# Fitting a nanobody to the strands of Clostridium HutD

How do you bind a β-strand surface where hydrophobic side chains lie among serines and charged groups? That is the problem at this site on the HutD protein from Clostridium. A binder has to cover the nonpolar atoms while compensating any polar groups it cuts off from water.

The target sequence: MKYDINVITKENQITKRWSGGTTTEICIFPKDSNYEDRNFIWRISSANVENEESNFTYLKNIWREIMILDGNIKLIHNDETSINLGKFEKHSFSGQWETRSYGKVTDFNLMVSEKANGNISYIRLNEHTMSEFSLNIKNKRNHKNLSYGFYCYEGNIKVCLDNKSFTLNKNDFFLINLKKGFGSMSLINESDNTAHIVKVKIVYN

The starting nanobody (VHH): EVQLVESGGGLVQAGGSLRLSCVASGITISNDILAWYRQPPGNERDWVATIYKRLTAYADSVKGRFTVSRDNAKNTLYLQMNSLEPEDTATYYCWDKSAGIWGQGTLVTVSS

Modelled complex:
Amino acid sequence: MKYDINVITKENQITKRWSGGTTTEICIFPKDSNYEDRNFIWRISSANVENEESNFTYLKNIWREIMILDGNIKLIHNDETSINLGKFEKHSFSGQWETRSYGKVTDFNLMVSEKANGNISYIRLNEHTMSEFSLNIKNKRNHKNLSYGFYCYEGNIKVCLDNKSFTLNKNDFFLINLKKGFGSMSLINESDNTAHIVKVKIVYN
Amino acid sequence: EVQLVESGGGLVQAGGSLRLSCVASGITISNDILAWYRQPPGNERDWVATIYKRLTAYADSVKGRFTVSRDNAKNTLYLQMNSLEPEDTATYYCWDKSAGIWGQGTLVTVSS
């Protein structure tokens, strides 16, 4: 199995303040892209929404996958569609929609350009348990690249792949770019506390 | 020389049981992350089970039927396979993930 790994610890993530809260950029691709120029293929962030009412930024040709990490929020799209999200619930929507939000939350957000498709999911890893995640390059389908990410929202875990081991503490992010072959990755919780993890899968060109 | 050698495969009728063994030599596996994989005929290797210390994990297709275990004194990994079904037919491989070493496999055939 051929791959590269990048562990982005909490301390290496940059938080910026905006009018309604803060946003921490966890990971962005390509590395030399930035949010302001909208020239990224994909971007992962977490925000603290501190106002009861907020407007989401218009993002042309960007698809968003959002998960609520803490709190409750109501989203209204185009003054028509309403959805309520609680802890660890997810929703997908276009960055081109007019979106208003009601409620104070911490969220997790995957943004993908037209060159990418992605999804997010929640993993609950109870104390003293282990989970196995299969890796196969065939899961990239017709795209050139396949990446998986694991964000440790709460708890701490060990990530094991081949003969390598990595510790993820609260707010650390593990990124694997799969190049060739197949194998598996173990998520191990040896602690006395439940770990709450967001899994990301991205296929892109 | 470091190697993993599987044994215990064979022909068994549906509903039957087999126990596979994977004996390690040249390394001590007691604190390693160990796994079983299987390769059905004409298909790729699929994950079956993993063991680390006392922790275990299983693929959904084998939960409740298969049990992975380890005997540190014998430096051996086991897979107890119960309630076998024809779709369990495969070559079974052990994998020491910590050492990055595969065994050569043992064939299990489940007939109706």

All structures and binding outcomes here are computed, with no experiment behind them. Numbering runs sequentially along each chain rather than following an antibody scheme. Every change is in the binder, and each variant is made from, and compared with, the baseline, meaning the best design so far.

## Lys97→Gly

Lys97 in CDR3 forms a salt bridge with target Glu132 and hydrogen bonds to target Ser184, Ser186 and the Asn163 backbone. The glycine variant is predicted to underperform the baseline. No reliable binding pose emerges, plausibly because glycine has no side chain to reach the serines.

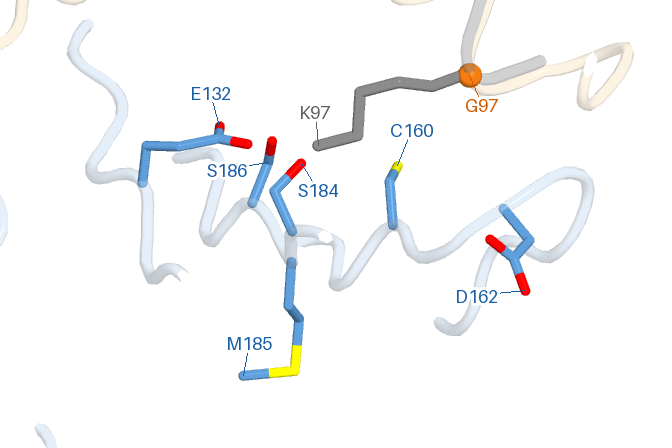
Lys97→Gly near target Glu132, Ser184 and Ser186, with the old side chain gray, the new residue orange and target residues blue. Dashes in these pictures mark polar contacts in a single prediction; some don't hold up in repeat predictions, and the text doesn't count them.

## Ser98→Tyr

Ser98, also in CDR3, only grazes the target loop at Asp162 and Asn163. Versus the baseline, the tyrosine variant is predicted to be the weaker binder. It cannot be placed confidently, so contacts offer no explanation.

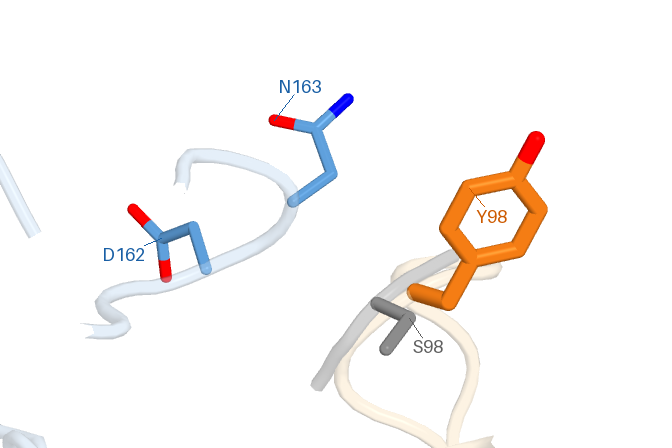
Ser98→Tyr beside target Asp162 and Asn163.

## Lys97→Glu

This change reverses the charge of the side chain that pairs with target Glu132 and bonds to Ser184 and Ser186. The predicted effect on affinity is beneficial, and Glu97 joins the baseline.

Glu97 keeps the serine bonds, adds one to the target's Ser186 backbone and rests against Ser184 and Met185. Binder Tyr37 switches from target Ser184 to Glu132 and Ser134, while binder Trp95 picks up Ser184. This hydrogen-bond network apparently outweighs having a like charge near Glu132.

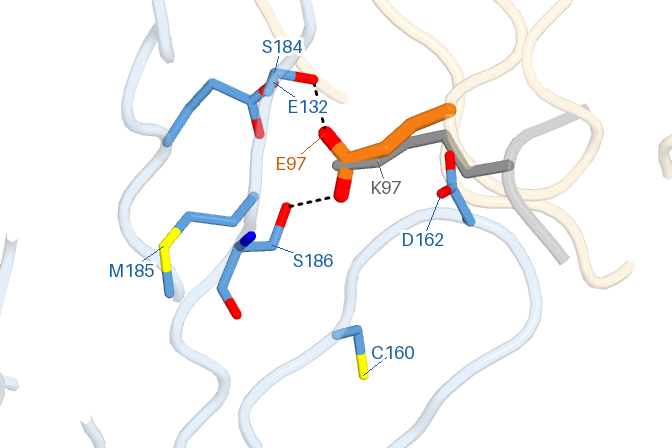
Lys97→Glu among target Glu132, Ser184, Met185 and Ser186.

## Ala57→Gly

Here CDR2 loses a methyl group that lies against target Met130. Modelled binding is diminished, so alanine stays. Gly57 only brushes target Thr129 and Met130. Binder Tyr37 gains packing with target Glu132, and binder Thr56 a backbone hydrogen bond with Thr129, but in this setting they seem not to repay the loss.

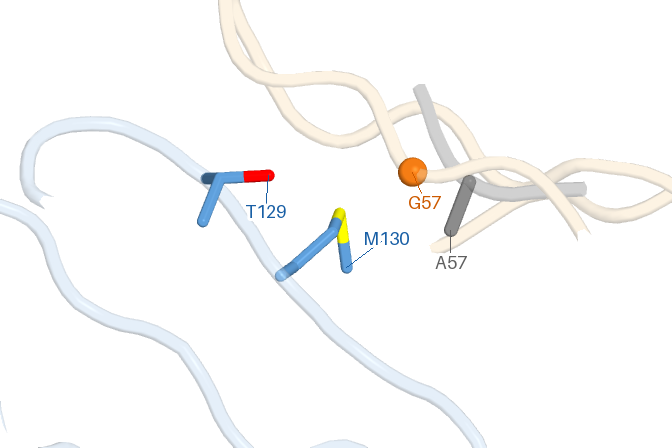
Ala57→Gly beside target Thr129 and Met130.

## Thr50→Val

Thr50 in CDR2 also contacts target Met130, and valine swaps its hydroxyl for a methyl. The prediction is that this greatly weakens binding. No dependable pose results, and the old contact does not explain so large a penalty for so similar a shape.

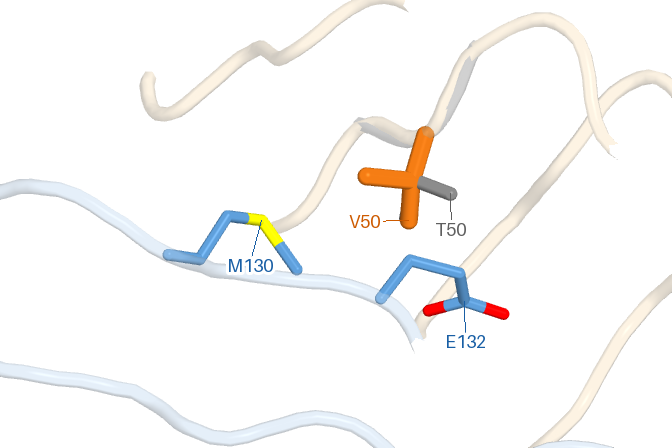
Thr50→Val laid onto the baseline pose, with target Met130 and Glu132.

## Glu97→Asn

Asparagine shortens and neutralizes the side chain that engages target Ser184, Met185 and Ser186. Relative to the baseline, it lowers predicted affinity. Asn97 bonds instead to the target backbone at Asp162 and Asn163, binder Tyr37 returns to target Ser184, and binder Trp95 loses its bond there. Glutamate's reach or charge probably holds the network together.

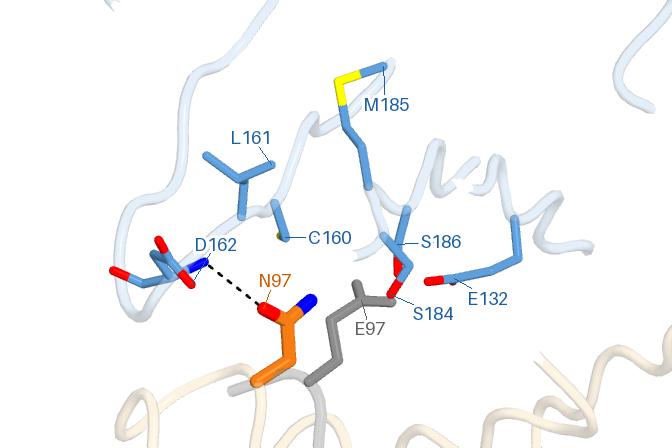
Glu97→Asn with target Asp162, Ser184, Met185 and Ser186.

## Tyr52→Glu

Tyr52 in CDR2 covers target Met130 and Ile188 and hydrogen bonds to Lys158. The glutamate variant is computed to fall far short of the baseline, with no trustworthy pose. A carboxylate could in principle pair with the lysine, but it is likely a poor substitute for a ring over nonpolar side chains.

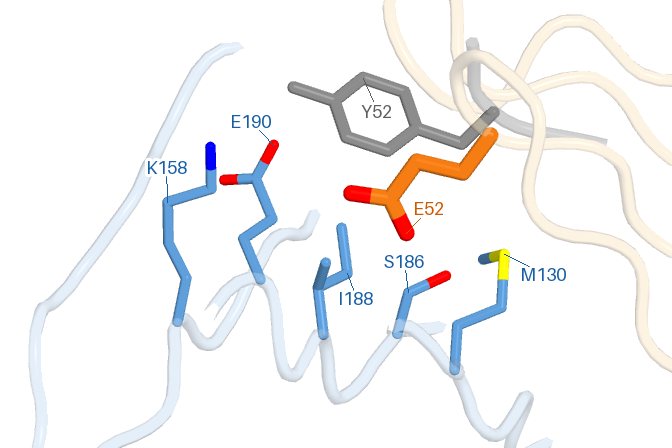
Tyr52→Glu laid onto the baseline pose, with target Met130, Lys158 and Ile188.

## Tyr52→Glu + Thr56→Pro + Glu97→Phe

The same Tyr52 change now comes with proline at CDR2's Thr56, which lightly touches target Met130, and phenylalanine in place of the serine-binding Glu97. This variant is expected to be a much weaker binder than the baseline and has no clear pose. Tyr52→Glu could account for that alone, so the other changes cannot be judged separately.

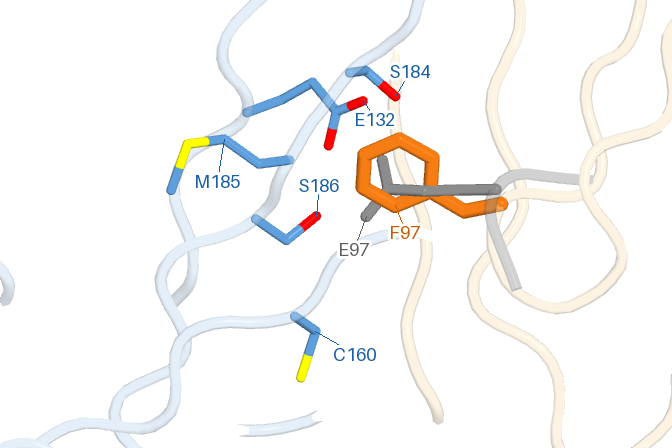
Glu97→Phe laid onto the baseline pose, with target Glu132, Ser184 and Ser186.

## Ser98→Asn

Asparagine puts a somewhat larger polar group where Ser98 skims target Asp162 and Asn163. The computed effect on affinity is strongly detrimental, and the pose is uncertain. Serine's faint contacts do not explain this, though its small size may suit the conformation of CDR3.

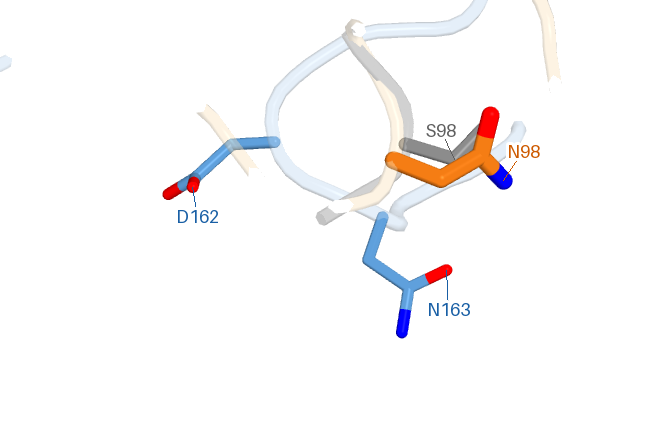
Ser98→Asn beside target Asp162 and Asn163.

## Ile33→Val + Thr50→Val + Leu55→Ile

Ile33 in CDR1 sits against target Cys160. In CDR2, Thr50 touches target Met130, and Leu55 touches both His128 and Met130. Modelled binding is enhanced by the combination, and all three changes carry forward.

Val33 keeps target Cys160, Val50 meets Glu132 as well as Met130, and Ile55 extends its coverage to Thr129 and Glu190. The set may fit the strands more closely, but no single change can take the credit. Since Thr50→Val alone fares so badly, its effect seems to depend on the accompanying changes.

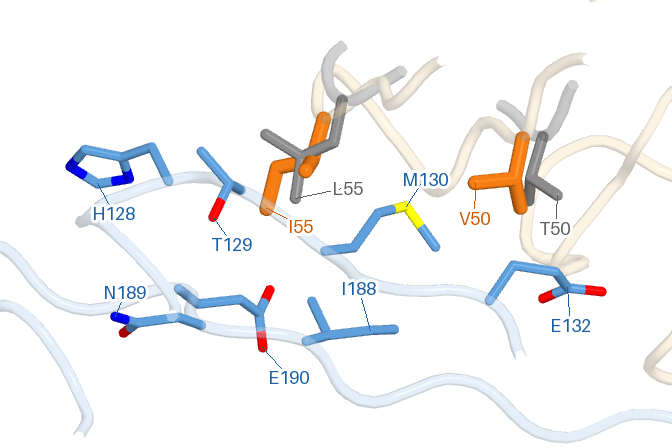
Leu55→Ile and Thr50→Val with target His128, Thr129, Met130, Glu132 and Glu190.

## Val50→Phe

Phenylalanine puts a large ring where Val50 lies against target Met130 and Glu132. The expectation is that this sharply weakens binding. No convincing pose is found, and a likely reason is too little room for the ring.

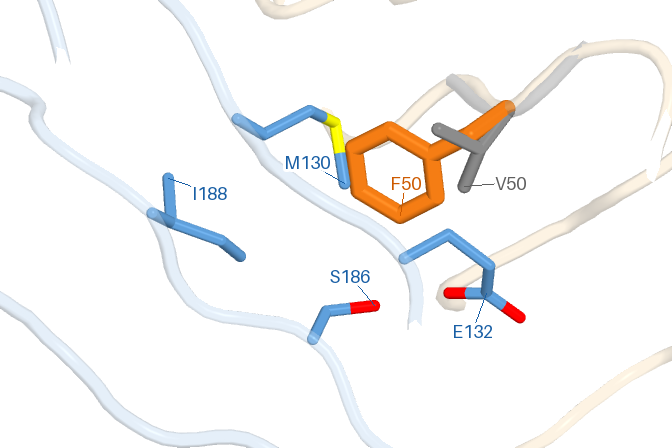
Val50→Phe laid onto the baseline pose, with target Met130, Glu132, Ser186 and Ile188.

## Ala57→Gly alongside Val33, Val50 and Ile55

Ala57 still rests on target Met130 when its methyl is removed from the current baseline. The change raises predicted affinity greatly, and Gly57 is kept.

Glycine itself hardly touches Met130. However, binder Trp47 gains a hydrogen bond to the target's Glu132 backbone, binder Tyr37 packs against that glutamate, and binder Ile55 reaches target Ile188. Salt bridges from binder Glu44 and Lys53 to target Lys138 and Glu190, respectively, disappear, as does Glu97's bond to the target backbone. Perhaps losing the methyl lets the binder settle more favorably only once the surrounding surface is reshaped.

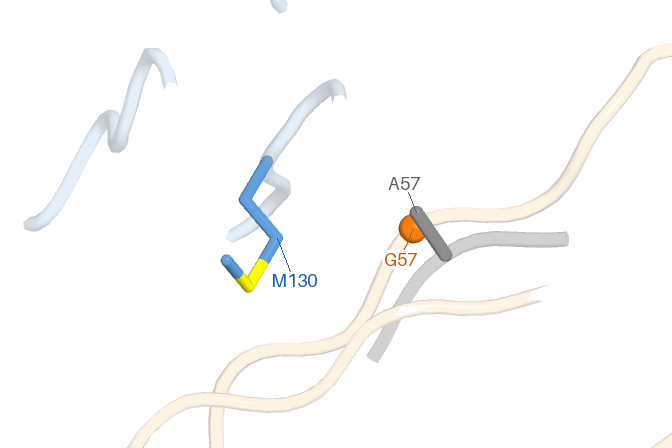
Ala57→Gly beside target Met130.

## Ser98→Tyr in the Gly57 baseline

Ser98 remains in only marginal contact with target Asp162 and Asn163. With tyrosine there, the variant is predicted to trail the baseline. The ring packs against Asn163, but binder Tyr37 loses its bond to target Ser134, suggesting that bulk here disturbs the interface elsewhere.

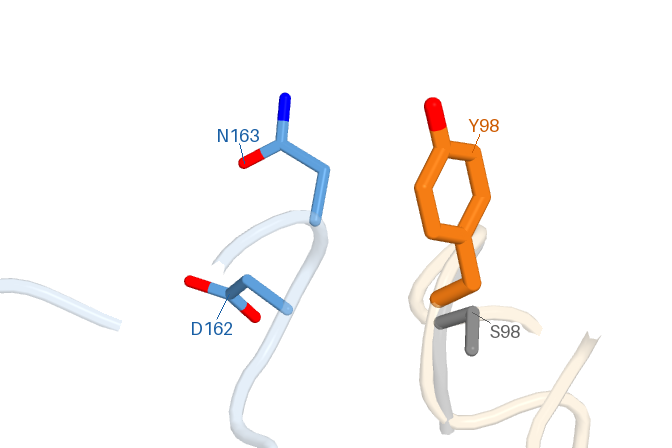
Ser98→Tyr with target Asp162 and Asn163.

## Val33→Met + Ile51→Met + Ser98→Arg

Val33 contacts target Cys160, CDR2's Ile51 scarcely meets target Met130, and Ser98 borders target Asp162 and Asn163. With all three lengthened, the variant is modelled as a far weaker binder than the baseline. Its pose is unresolved. Crowding is possible, but the loss cannot be assigned to any one change.

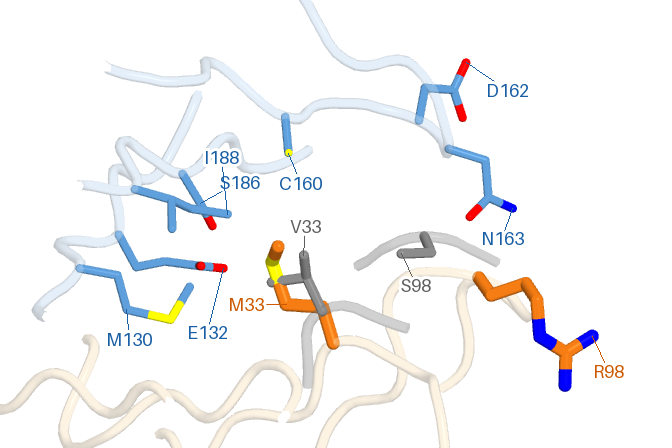
Val33→Met and Ser98→Arg with target Cys160, Asp162 and Asn163.

## Glu97→Lys

This restores the original lysine where Glu97 bonds to target Ser184 and Ser186, close to Glu132. The predicted effect on affinity is severely detrimental.

Lys97 keeps the serine bonds and pairs with Glu132, and binder Lys53 regains its salt bridge to target Glu190. Yet binder Tyr37, Trp47 and Trp95 lose their hydrogen bonds to target Ser134, the Glu132 backbone and Ser184, respectively. That network appears to be worth more than the salt bridges.

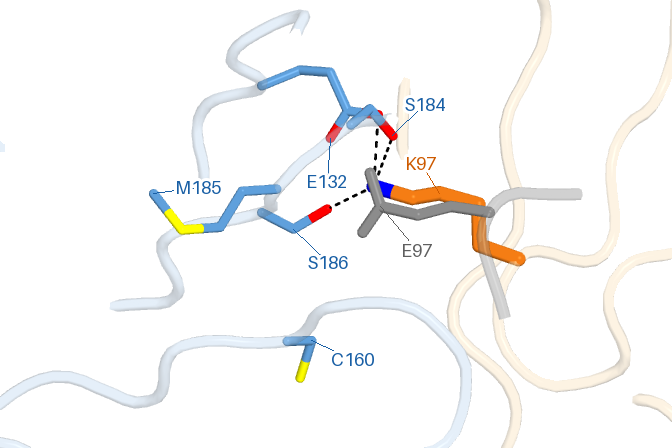
Glu97→Lys among target Glu132, Ser184, Met185 and Ser186.

## Ile51→Thr

Here a smaller, polar residue replaces Ile51, which only grazes target Met130. Computed binding is essentially unaffected, and the baseline keeps isoleucine. Thr51 makes equally little contact, which probably explains the tolerance.

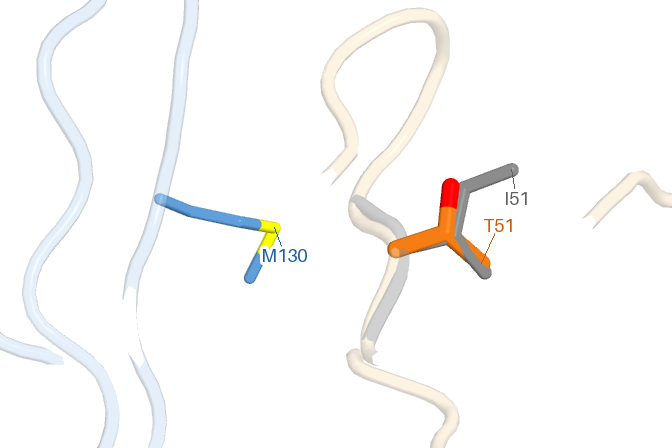
Ile51→Thr beside target Met130.

## What this site wants from a binder

The best design carries Ile33→Val + Thr50→Val + Leu55→Ile + Ala57→Gly + Lys97→Glu. It is predicted to bind far better than the start, with a confidently modelled interface.

Its sequence: EVQLVESGGGLVQAGGSLRLSCVASGITISNDVLAWYRQPPGNERDWVAVIYKRITGYADSVKGRFTVSRDNAKNTLYLQMNSLEPEDTATYYCWDESAGIWGQGTLVTVSS

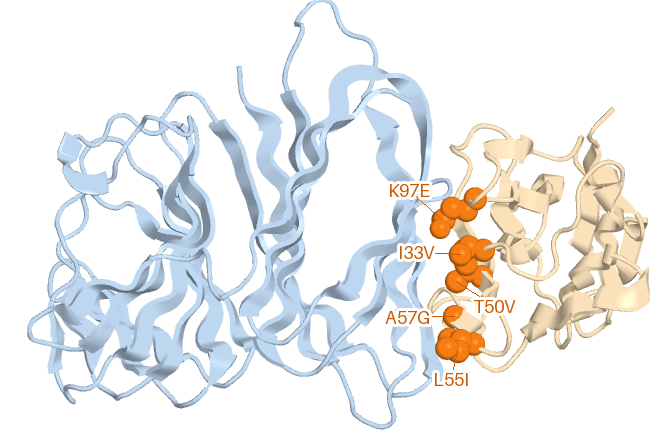
The final complex, with the target pale blue, the binder pale orange and side chains that differ from the start as orange spheres.

The predictions favor close nonpolar coverage of target Met130 and Ile188, supplied by an aromatic ring at binder position 52 and branched aliphatic side chains at 50 and 55, while Val33 covers target Cys160. Val33, Val50 and Ile55 are favored as a set, and Gly57 only in their company. Binder Thr56 adds a backbone hydrogen bond with target Met130, and framework Trp102 lies against target Phe182.

On the polar side, they favor glutamate at binder position 97, bonding to target Ser184 and Ser186, supported by binder Trp95 and by framework Tyr37 and Trp47 around target Glu132. They argue against a bulky ring at 50, an acid at 52, shorter side chains at 97 and larger ones at 98. They also disfavor lysine at 97, where the obvious charge pairing seems to come at the expense of the wider hydrogen-bond network.